Biochemist: The target is thioredoxin 1 from Parachlamydia sp. AcF125, one of the family of small proteins that swap disulfide bonds through a W-C-G-x-C motif. The binder is an 87-residue helical miniprotein. The sequences are:

Target: MHARGFFLALFLMIGTVNFASDISPKAFSVEGKTISPIEEIGEQNFSIKIEKGYVVVEFFAHWCGSCQAFEPIFTKVAQDMQESVTFYKVDIDTSWSLVEQYGVENIPTLIIFRGGIEASRHASEMAEESLREFILANF

Starting binder: NEKKRKVFKEMIEQIPEYAEKAAKSKKFMKVFRKFEKAGEEAAKKYGVEFTDEDERELSELLRLYMRYIAEGESEEEVLKKLKEEVE

Folding the sequences together gives this model.
């Protein structure tokens, strides 16, 4: 086997090493006021996580400036709607099979799932009010 | 083979330019496809046939570079790592 598999393994290992540093102590507060309601998911748990309910998934990358600019908007809306809507995000650099499966060609891309079935998608960042309208339109 | 390795090393030198374009473009997949096509053209220059697997491997190197840069590693260090992996 060529070094191709080694590249993939090295990439994943580096990603896992950085995981804990992306989570601040305030983000882990069980009293909830500083906890982001958006869980990062990936290839290993995606299907079970989207299986039930009304789910919004953001596909993003750490190198994406518009994704970074969108994140506060997405977080605010998720905080406001978390009792009715479940919010996830997927890092395309660590979950490339999902990128291929769902045909994600632009980031950020939002996909809404209802009971595990894709209901709608939007391929770009949105202003807060547009995001709320997008999510509510598929209720 | 030695010729295919030379193609990969040449394409690695072009990664920073393509990574910058991909990071600025909301349609990042088009930039990745252009990089793969450039690799196929470089392979023809060296008289080497590039398979679909070789093109996938180039795309994976580009994504790996972009991930490392986003995580704060220097361009020089990342390019060195990538070149060593194709030795």
């Amino acid at each position: 086997m060529h070094a191709r598999g080694f590249f993939l393994a090295l990439f994943l290992m580096i990603g896992t090493v950085n995981f804990a540093s992306d989570i601040s102590p305030k983000a882990f507060s069980v009293e909830g006021k500083t906890i982001s309601p958006i869980e990062e998911i990936g290839e290993q748990n995606f299907s079970i996580k989207i299986e039930k309910g009304y789910v919004v998934v953001e596909f993003f990358a750490h190198w994406c400036g518009s994704c970074q600019a969108f994140e506060p908007i997405f977080t605010k809306v998720a905080q406001d709607m978390q009792e009715s809507v479940t919010f996830y995000k997927v890092d395309i650099d660590t979950s490339w099979s999902l990128v291929e499966q769902y045909g994600v060609e632009n980031i950020p891309t939002l996909i809404i799932f209802r009971g595990g079935i894709e209901a709608s998608r939007h391929a770009s960042e949105m202003a807060e009010e547009s995001l709320r309208e997008f999510i509510l339109a598929n209720f | 083979n030695e010729k295919k390795r030379k193609v990969f090393k040449e394409m690695i030198e072009q990664i920073p330019e393509y990574a910058e374009k991909a990071a600025k473009s909301k349609k990042f997949m088009k930039v990745f496809r252009k990089f793969e096509k450039a690799g196929e053209e470089a392979a023809k220059k060296y008289g080497v046939e590039f398979t679909d697997e070789d093109e996938r491997e180039l795309s994976e190197l580009l994504r790996l570079y972009m991930r490392y840069i986003a995580e704060g590693e220097s361009e020089e260090e990342v390019l060195k790592k990538l070149k060593e992996e194709v030795e």

How does the starting design sit?

Structural biologist: First, a caution: the structures and binding effects here are all calculated, and none has been measured. In the model, the binder covers the target's W63, by the active site, and W96, with the loop from V104 to I107 alongside. F28 on binder helix 2 is the centrepiece, touching W63, I92, W96, E105, N106 and I107. Its helix neighbours M29 and F32 lie against W96, and M29 also meets E105. From helix 3, R63 rests on W96, M66 on W63, and A70 on H62 and W63. In the loop before helix 2, K26 shares a backbone hydrogen bond with I107 and a salt bridge with E125.

Biochemist: Take M66E, R67H and E85Q together. M66 lies on the target's W63, and its helix 3 neighbour R67 lightly touches H62, W63, D93 and T94. E85, on helix 4, has no steady contact. What happens?

Structural biologist: The variant is predicted to bind worse than the starting design, which stays the best design so far. The model settles on no reliable placement, so new contacts can't be read. One plausible cost is M66E, which puts a charge where a greasy side chain met W63, but the three mutations aren't separated.

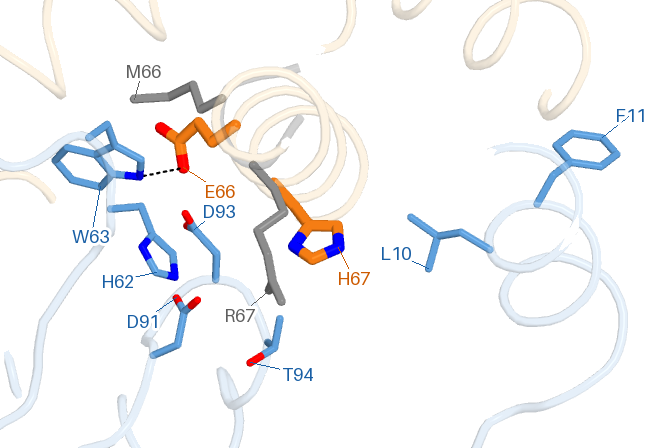
M66E and R67H in close-up near target residues H62, W63, D93 and T94, with old side chains gray, new ones orange and the target blue. In every panel, a dashed line is a polar contact in that particular model; only those that persist from model to model count as bonds in the text.

Biochemist: Next, K27N, M29E and R63F. K27, in the loop, grazes the target's E105 and N106. M29 meets W96 and E105, and R63 covers W96.

Structural biologist: Predicted binding is far weaker, and the starting design is kept. Again there is no dependable placement to inspect. M29E probably hurts by setting a negative charge near the target's E105, though its partners could share the blame.

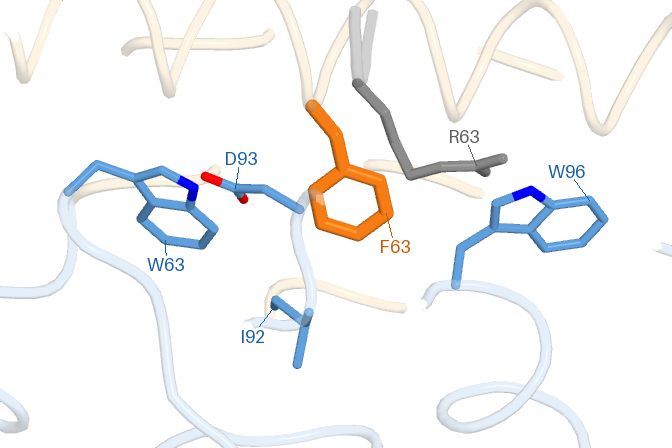
R63F in close-up, with target residues W63, I92, D93 and W96.

Biochemist: What about K21E, K26N, M29K and R56E? K26 has its backbone bond to I107 and salt bridge to E125, while M29 touches W96 and E105. K21 on helix 1 and R56 on helix 3 have no steady target contact.

Structural biologist: This variant is a better predicted binder, so all four mutations carry forward. N26 gives up the salt bridge but keeps the backbone bond to I107 and gains a hydrogen bond to S66. K29 still touches W96 and E105, now with a positive charge that likely suits E105. E21 and E56 make no steady contact, and the gain can't be assigned to any one mutation.

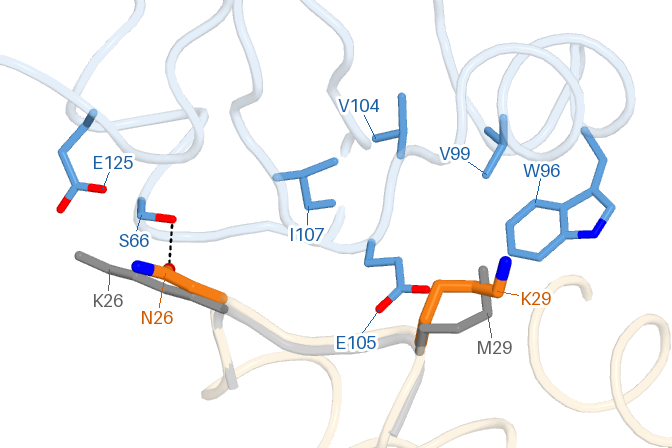
M29K and K26N in close-up, with target residues S66, W96, E105, I107 and E125.

Biochemist: From there, A23Q, K29Q and A70L. A23, on helix 1, lightly touches W63 and G65. K29 lies on W96 and E105, and A70 on H62 and W63.

Structural biologist: It is a far poorer predicted binder, and the best design so far is unchanged. The modelled complex is too uncertain to give new contacts. Two small alanines beside the target become bulkier, which may crowd the interface, but K29Q changes too.

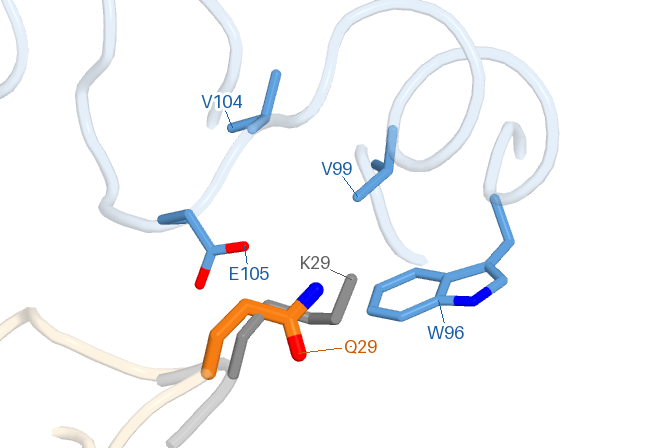
K29Q in close-up, with target residues W96, V99, V104 and E105.

Biochemist: Now A22V, K27M, K29A and F32V. On helix 1, A22 just reaches W63. K27 grazes E105 and N106, K29 meets W96 and E105, and F32 lies flat on W96.

Structural biologist: Predicted binding is weaker, so none of these is kept. V22 does rest on W63, and M27 on N106. A29 keeps touching E105 and forms a backbone bond with it, but no longer reaches W96. V32 has no steady contact, and N26 loses its backbone bond to I107. Valine is probably too small at position 32 to replace phenylalanine against W96, though that is only one change of four.

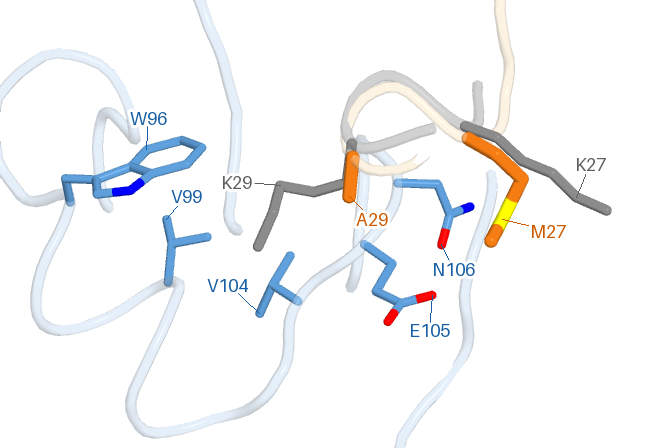
K29A and K27M in close-up, with target residues W96, V99, V104, E105 and N106.

Biochemist: Consider K29A, R33A and R63K. K29 touches W96 and E105, R33 on helix 2 forms a salt bridge with E105, and R63 covers W96.

Structural biologist: The prediction is much worse, and the best design so far stands. No trustworthy arrangement emerges. The two alanines remove two positive charges near E105, a likely loss, but R63K can't be ruled out as a contributor.

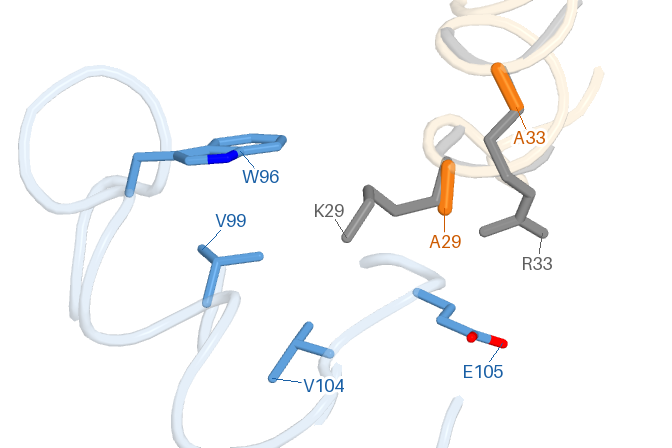
K29A and R33A in close-up, with target residues W96, V99, V104 and E105.

Biochemist: Here is a single mutation, A22L. The alanine only just reaches W63.

Structural biologist: Alone, it is predicted to bind worse, so A22 stays. L22 lies firmly against W63, but F28 and A70 both lose their contact with that tryptophan, while F28 picks up V99. The larger side chain seems to take W63 at its neighbours' expense.

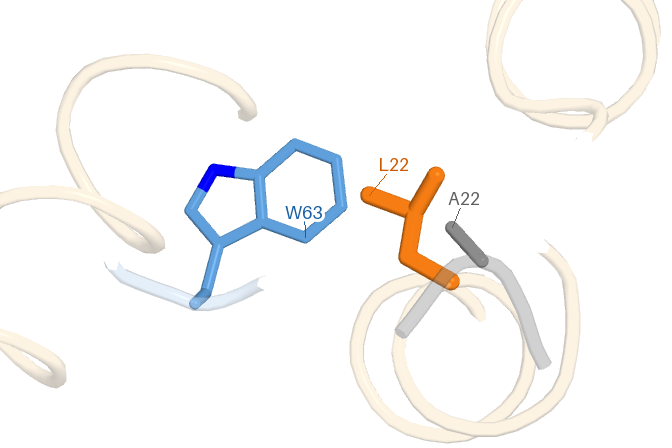
A22L in close-up, with target residue W63.

Biochemist: Then A23L, N26S, K29L and R63D. A23 lightly touches W63 and G65. N26 bonds to S66 and, through its backbone, to I107. K29 meets W96 and E105, and R63 covers W96.

Structural biologist: Predicted binding drops sharply, and nothing is carried forward. The model offers no firm placement. K29L trades a positive charge near E105 for a greasy side chain, a reasonable suspect among four.

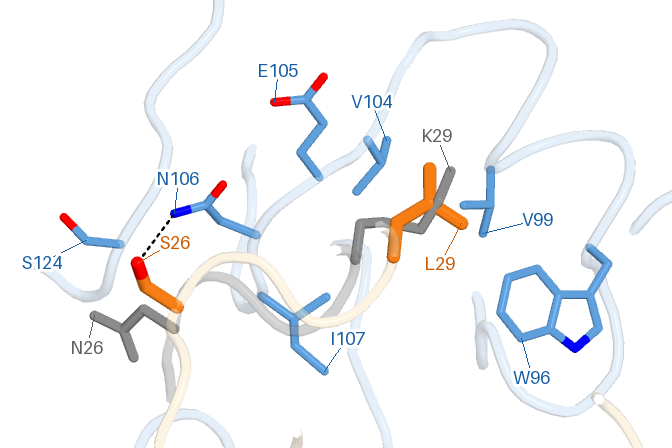
K29L and N26S in close-up, with target residues S124, W96, E105, N106 and I107.

Biochemist: How about K27Q, F28L, K29F and M66L? K27 grazes E105 and N106. F28 touches W63, I92, W96, E105, N106 and I107, and has a backbone bond to E105. K29 lies on W96 and E105, and M66 on W63.

Structural biologist: This is a poorer predicted binder, and the best design so far remains. The placement is too unsure to show what replaces the old contacts. K27Q and K29F together remove two positive charges close to E105, which may matter, but the effects of F28L and M66L are mixed in.

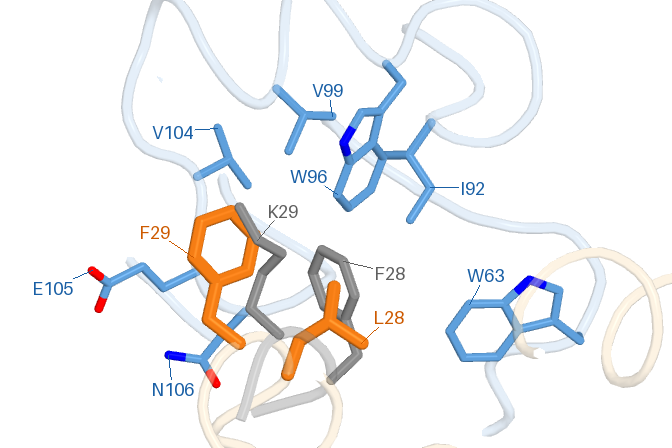
F28L and K29F in close-up, with target residues W63, I92, W96, E105 and N106.

Biochemist: Next, K29M, R63E and A70I. K29 touches W96 and E105, R63 covers W96, and A70 lies on H62 and W63.

Structural biologist: The variant is predicted to bind far worse and is dropped. Its new contacts can't be trusted. K29M restores the starting methionine and so loses the positive charge near E105, but R63E and A70I may cost as much or more.

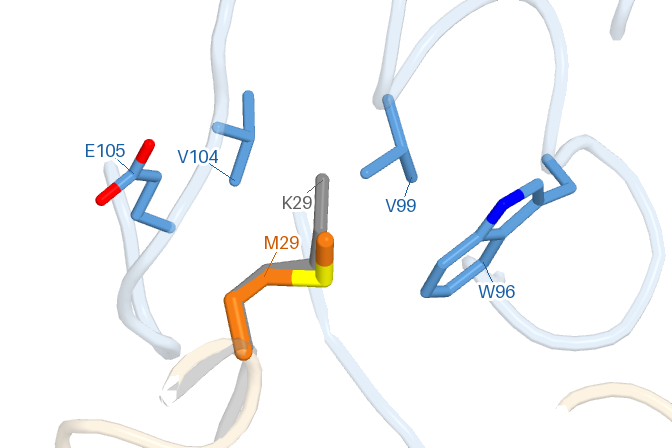
K29M in close-up, the variant laid onto the earlier design's pose, with target residues W96, V99, V104 and E105.

Biochemist: And N26Q, F28Y and R63I? N26 bonds to S66 and I107. F28 spans W63, W96 and the loop around E105 to I107, and R63 rests on W96.

Structural biologist: Much weaker binding is predicted, so the best design so far holds. There is no reliable complex to read. F28Y keeps the aromatic ring but adds a polar group in a largely greasy spot, which may be unwelcome. The other two mutations keep that uncertain.

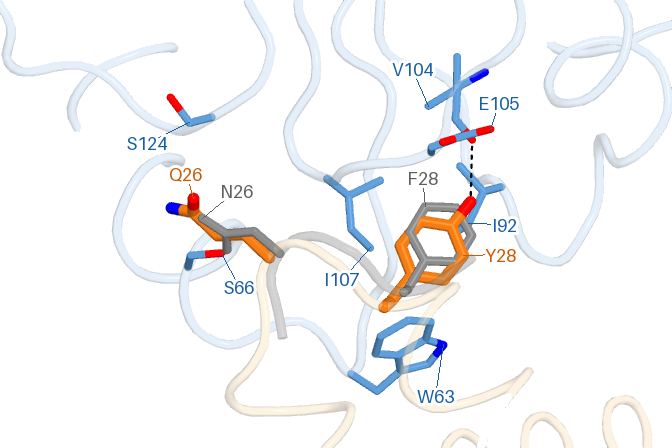
F28Y and N26Q in close-up, with target residues W63, S66, I92, E105 and I107.

Biochemist: Now N26G alone. The asparagine has its hydrogen bond to S66 and a backbone bond to I107.

Structural biologist: Predicted binding is far stronger, and G26 becomes part of the best design so far. The bond to S66 goes, while the one to I107 stays. Nearby, A23 now rests on W63 and forms a backbone bond with G65, and F28 reaches V99. With no side chain at 26, the loop can probably fit more closely. As the only mutation, this one earns the credit.

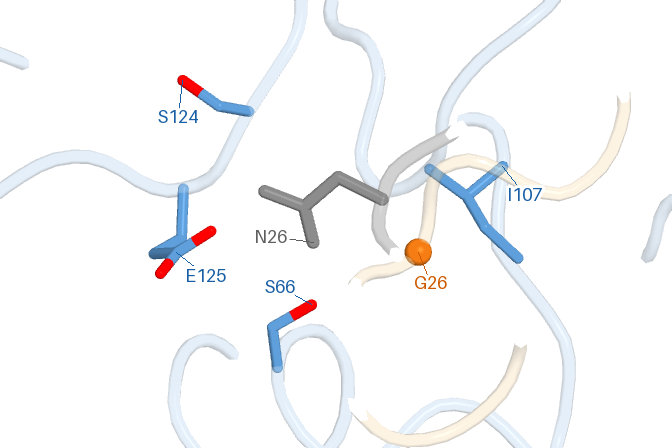
N26G in close-up, with target residues S66, I107, S124 and E125.

Biochemist: Another single mutation, K27N, is next door. K27 lightly touches E105 and N106.

Structural biologist: The result is a poorer predicted binder, so K27 stays. N27 lies against N106 and bonds to it through its backbone. However, A23 loses W63 and its bond to G65, R67 loses a hydrogen bond to the backbone of D93, and E56 now sits near the like-charged E100. The local gain apparently doesn't repay those losses.

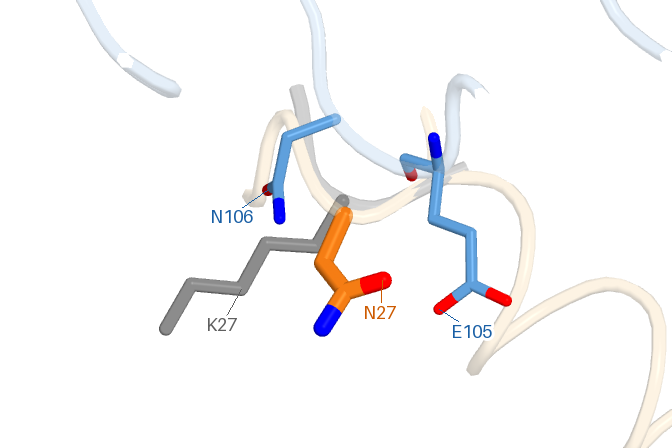
K27N in close-up, with target residues E105 and N106.

Biochemist: Try G26K, K27S, K29M and F32M. G26 has its backbone bond to I107, and K27 grazes E105 and N106. K29 touches W96 and E105, with a backbone bond to the latter, and F32 rests on W96.

Structural biologist: Predicted binding is far weaker, and all four are left behind. K26 and S27 make backbone bonds to N106, and the S27 side chain also bonds to E105. M29 and M32 still touch W96. But the binder shifts, and A23 and R67 lose the same contacts as with K27N. The new polar bonds don't seem to make up for the shift, whose cause can't be singled out.

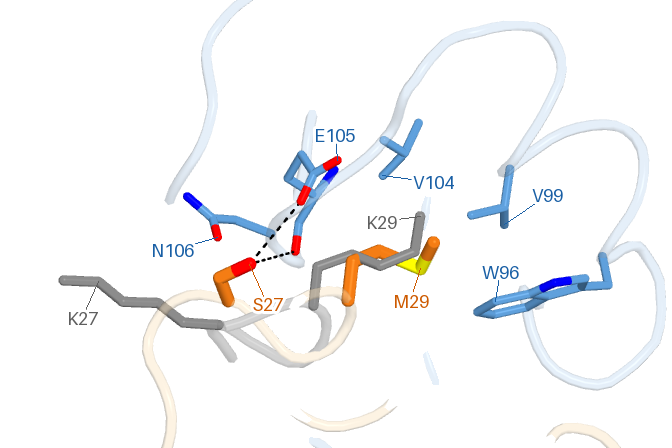
K29M and K27S in close-up, with target residues W96, V99, V104, E105 and N106.

Biochemist: What of A22L, F28I and Y68L? A22 grazes W63. F28 touches W63, I92, W96, V99 and the stretch from V104 to I107. Y68, on helix 3, has no steady contact.

Structural biologist: It is predicted to bind better, and all three mutations are kept. The binder shifts. L22 rests on W63, while I28 leaves it but still meets I92, W96, V104, E105 and I107, with a backbone bond to E105. K29 gains a salt bridge to E105 but loses W96, and R33 loses its own salt bridge. The smaller I28 may leave W63 free for L22, which alone was unfavourable. L68 touches nothing steadily, so its part is unexplained.

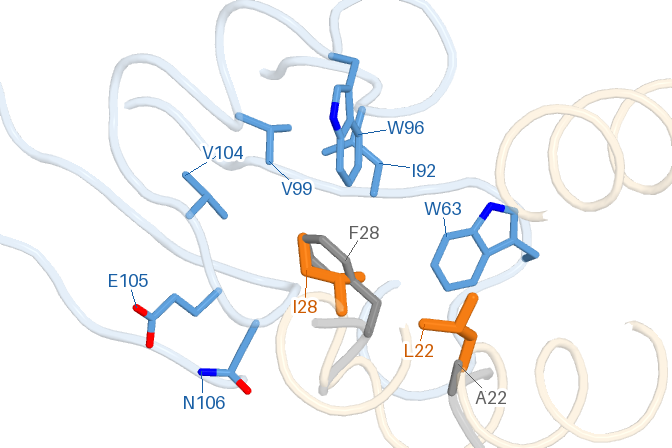
F28I and A22L in close-up, with target residues W63, I92, W96, V104, E105 and N106.

Biochemist: Last, E56V, R63K, R67K and A70Y. E56 sits near the like-charged E100, R63 covers W96, R67 lies by D93, and A70 lightly touches H62, W63 and D93.

Structural biologist: Predicted binding is weaker, so these are not adopted. V56 removes the like-charge pairing, K63 still rests on W96, and Y70 lies on H62 and W63. K67 loses D93, though, and I28 loses V104 and E105. The bulk of Y70 may disturb the fit, but it can't be isolated.

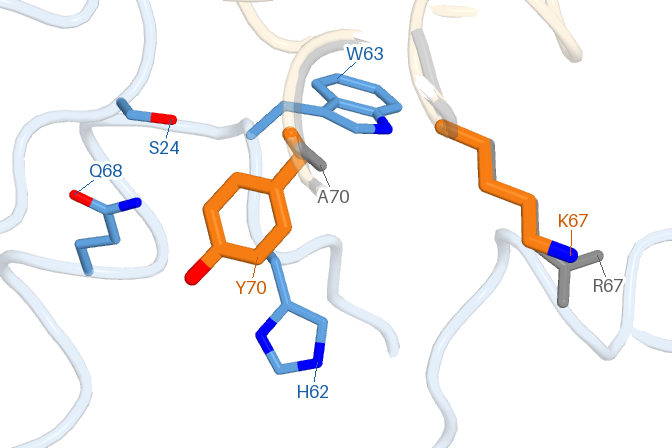
A70Y and R67K in close-up, the old binder laid onto the new pose, with target residues S24, H62, W63 and Q68.

Biochemist: Which design finishes best overall?

Structural biologist: The one with A22L, F28I and Y68L added to G26, K29, E21 and E56. It is predicted to bind far better than the starting design, with a confidently modelled interface.

Final binder: NEKKRKVFKEMIEQIPEYAEELAKSGKIKKVFRKFEKAGEEAAKKYGVEFTDEDEEELSELLRLYMRLIAEGESEEEVLKKLKEEVE

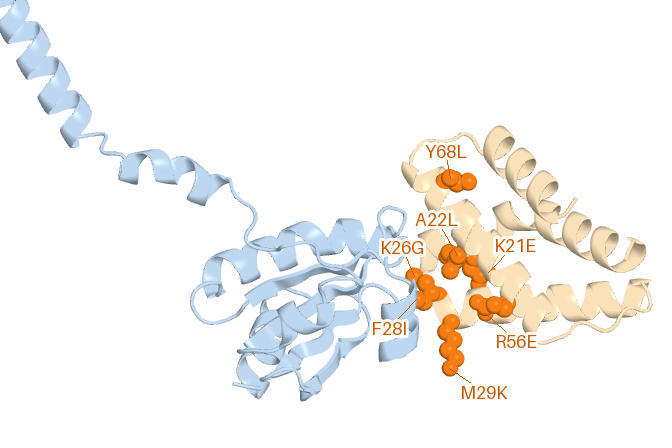
The whole final complex, target pale blue and binder pale orange, with side chains that differ from the start as orange spheres.

Biochemist: So what does this target want from a binder?

Structural biologist: The predictions favor a close-fitting loop, greasy contacts on the two tryptophans, and positive charge near E105. The clearest lesson is G26: glycine alone gave a large predicted gain, and every variant with a side chain there ranks lower. K27 is best left as lysine, since K27N alone is predicted to be worse.

Position 28 wants a greasy side chain against I92, W96 and the V104 to I107 loop. Isoleucine does well alongside L22, while leucine and tyrosine appear only in losing combinations. L22 itself depends on context: poor beside F28, favorable with I28 and L68.

At 29, lysine suits E105, and every replacement tried ranks lower, though always with other mutations. The same doubt applies to keeping F32 and R63 on W96, M66 on W63, and R67 near D93. A23 and A70 are probably best kept small. Above all, avoid negative charge facing E105, and don't assume that a new contact means stronger predicted binding: several variants gain one and still rank lower.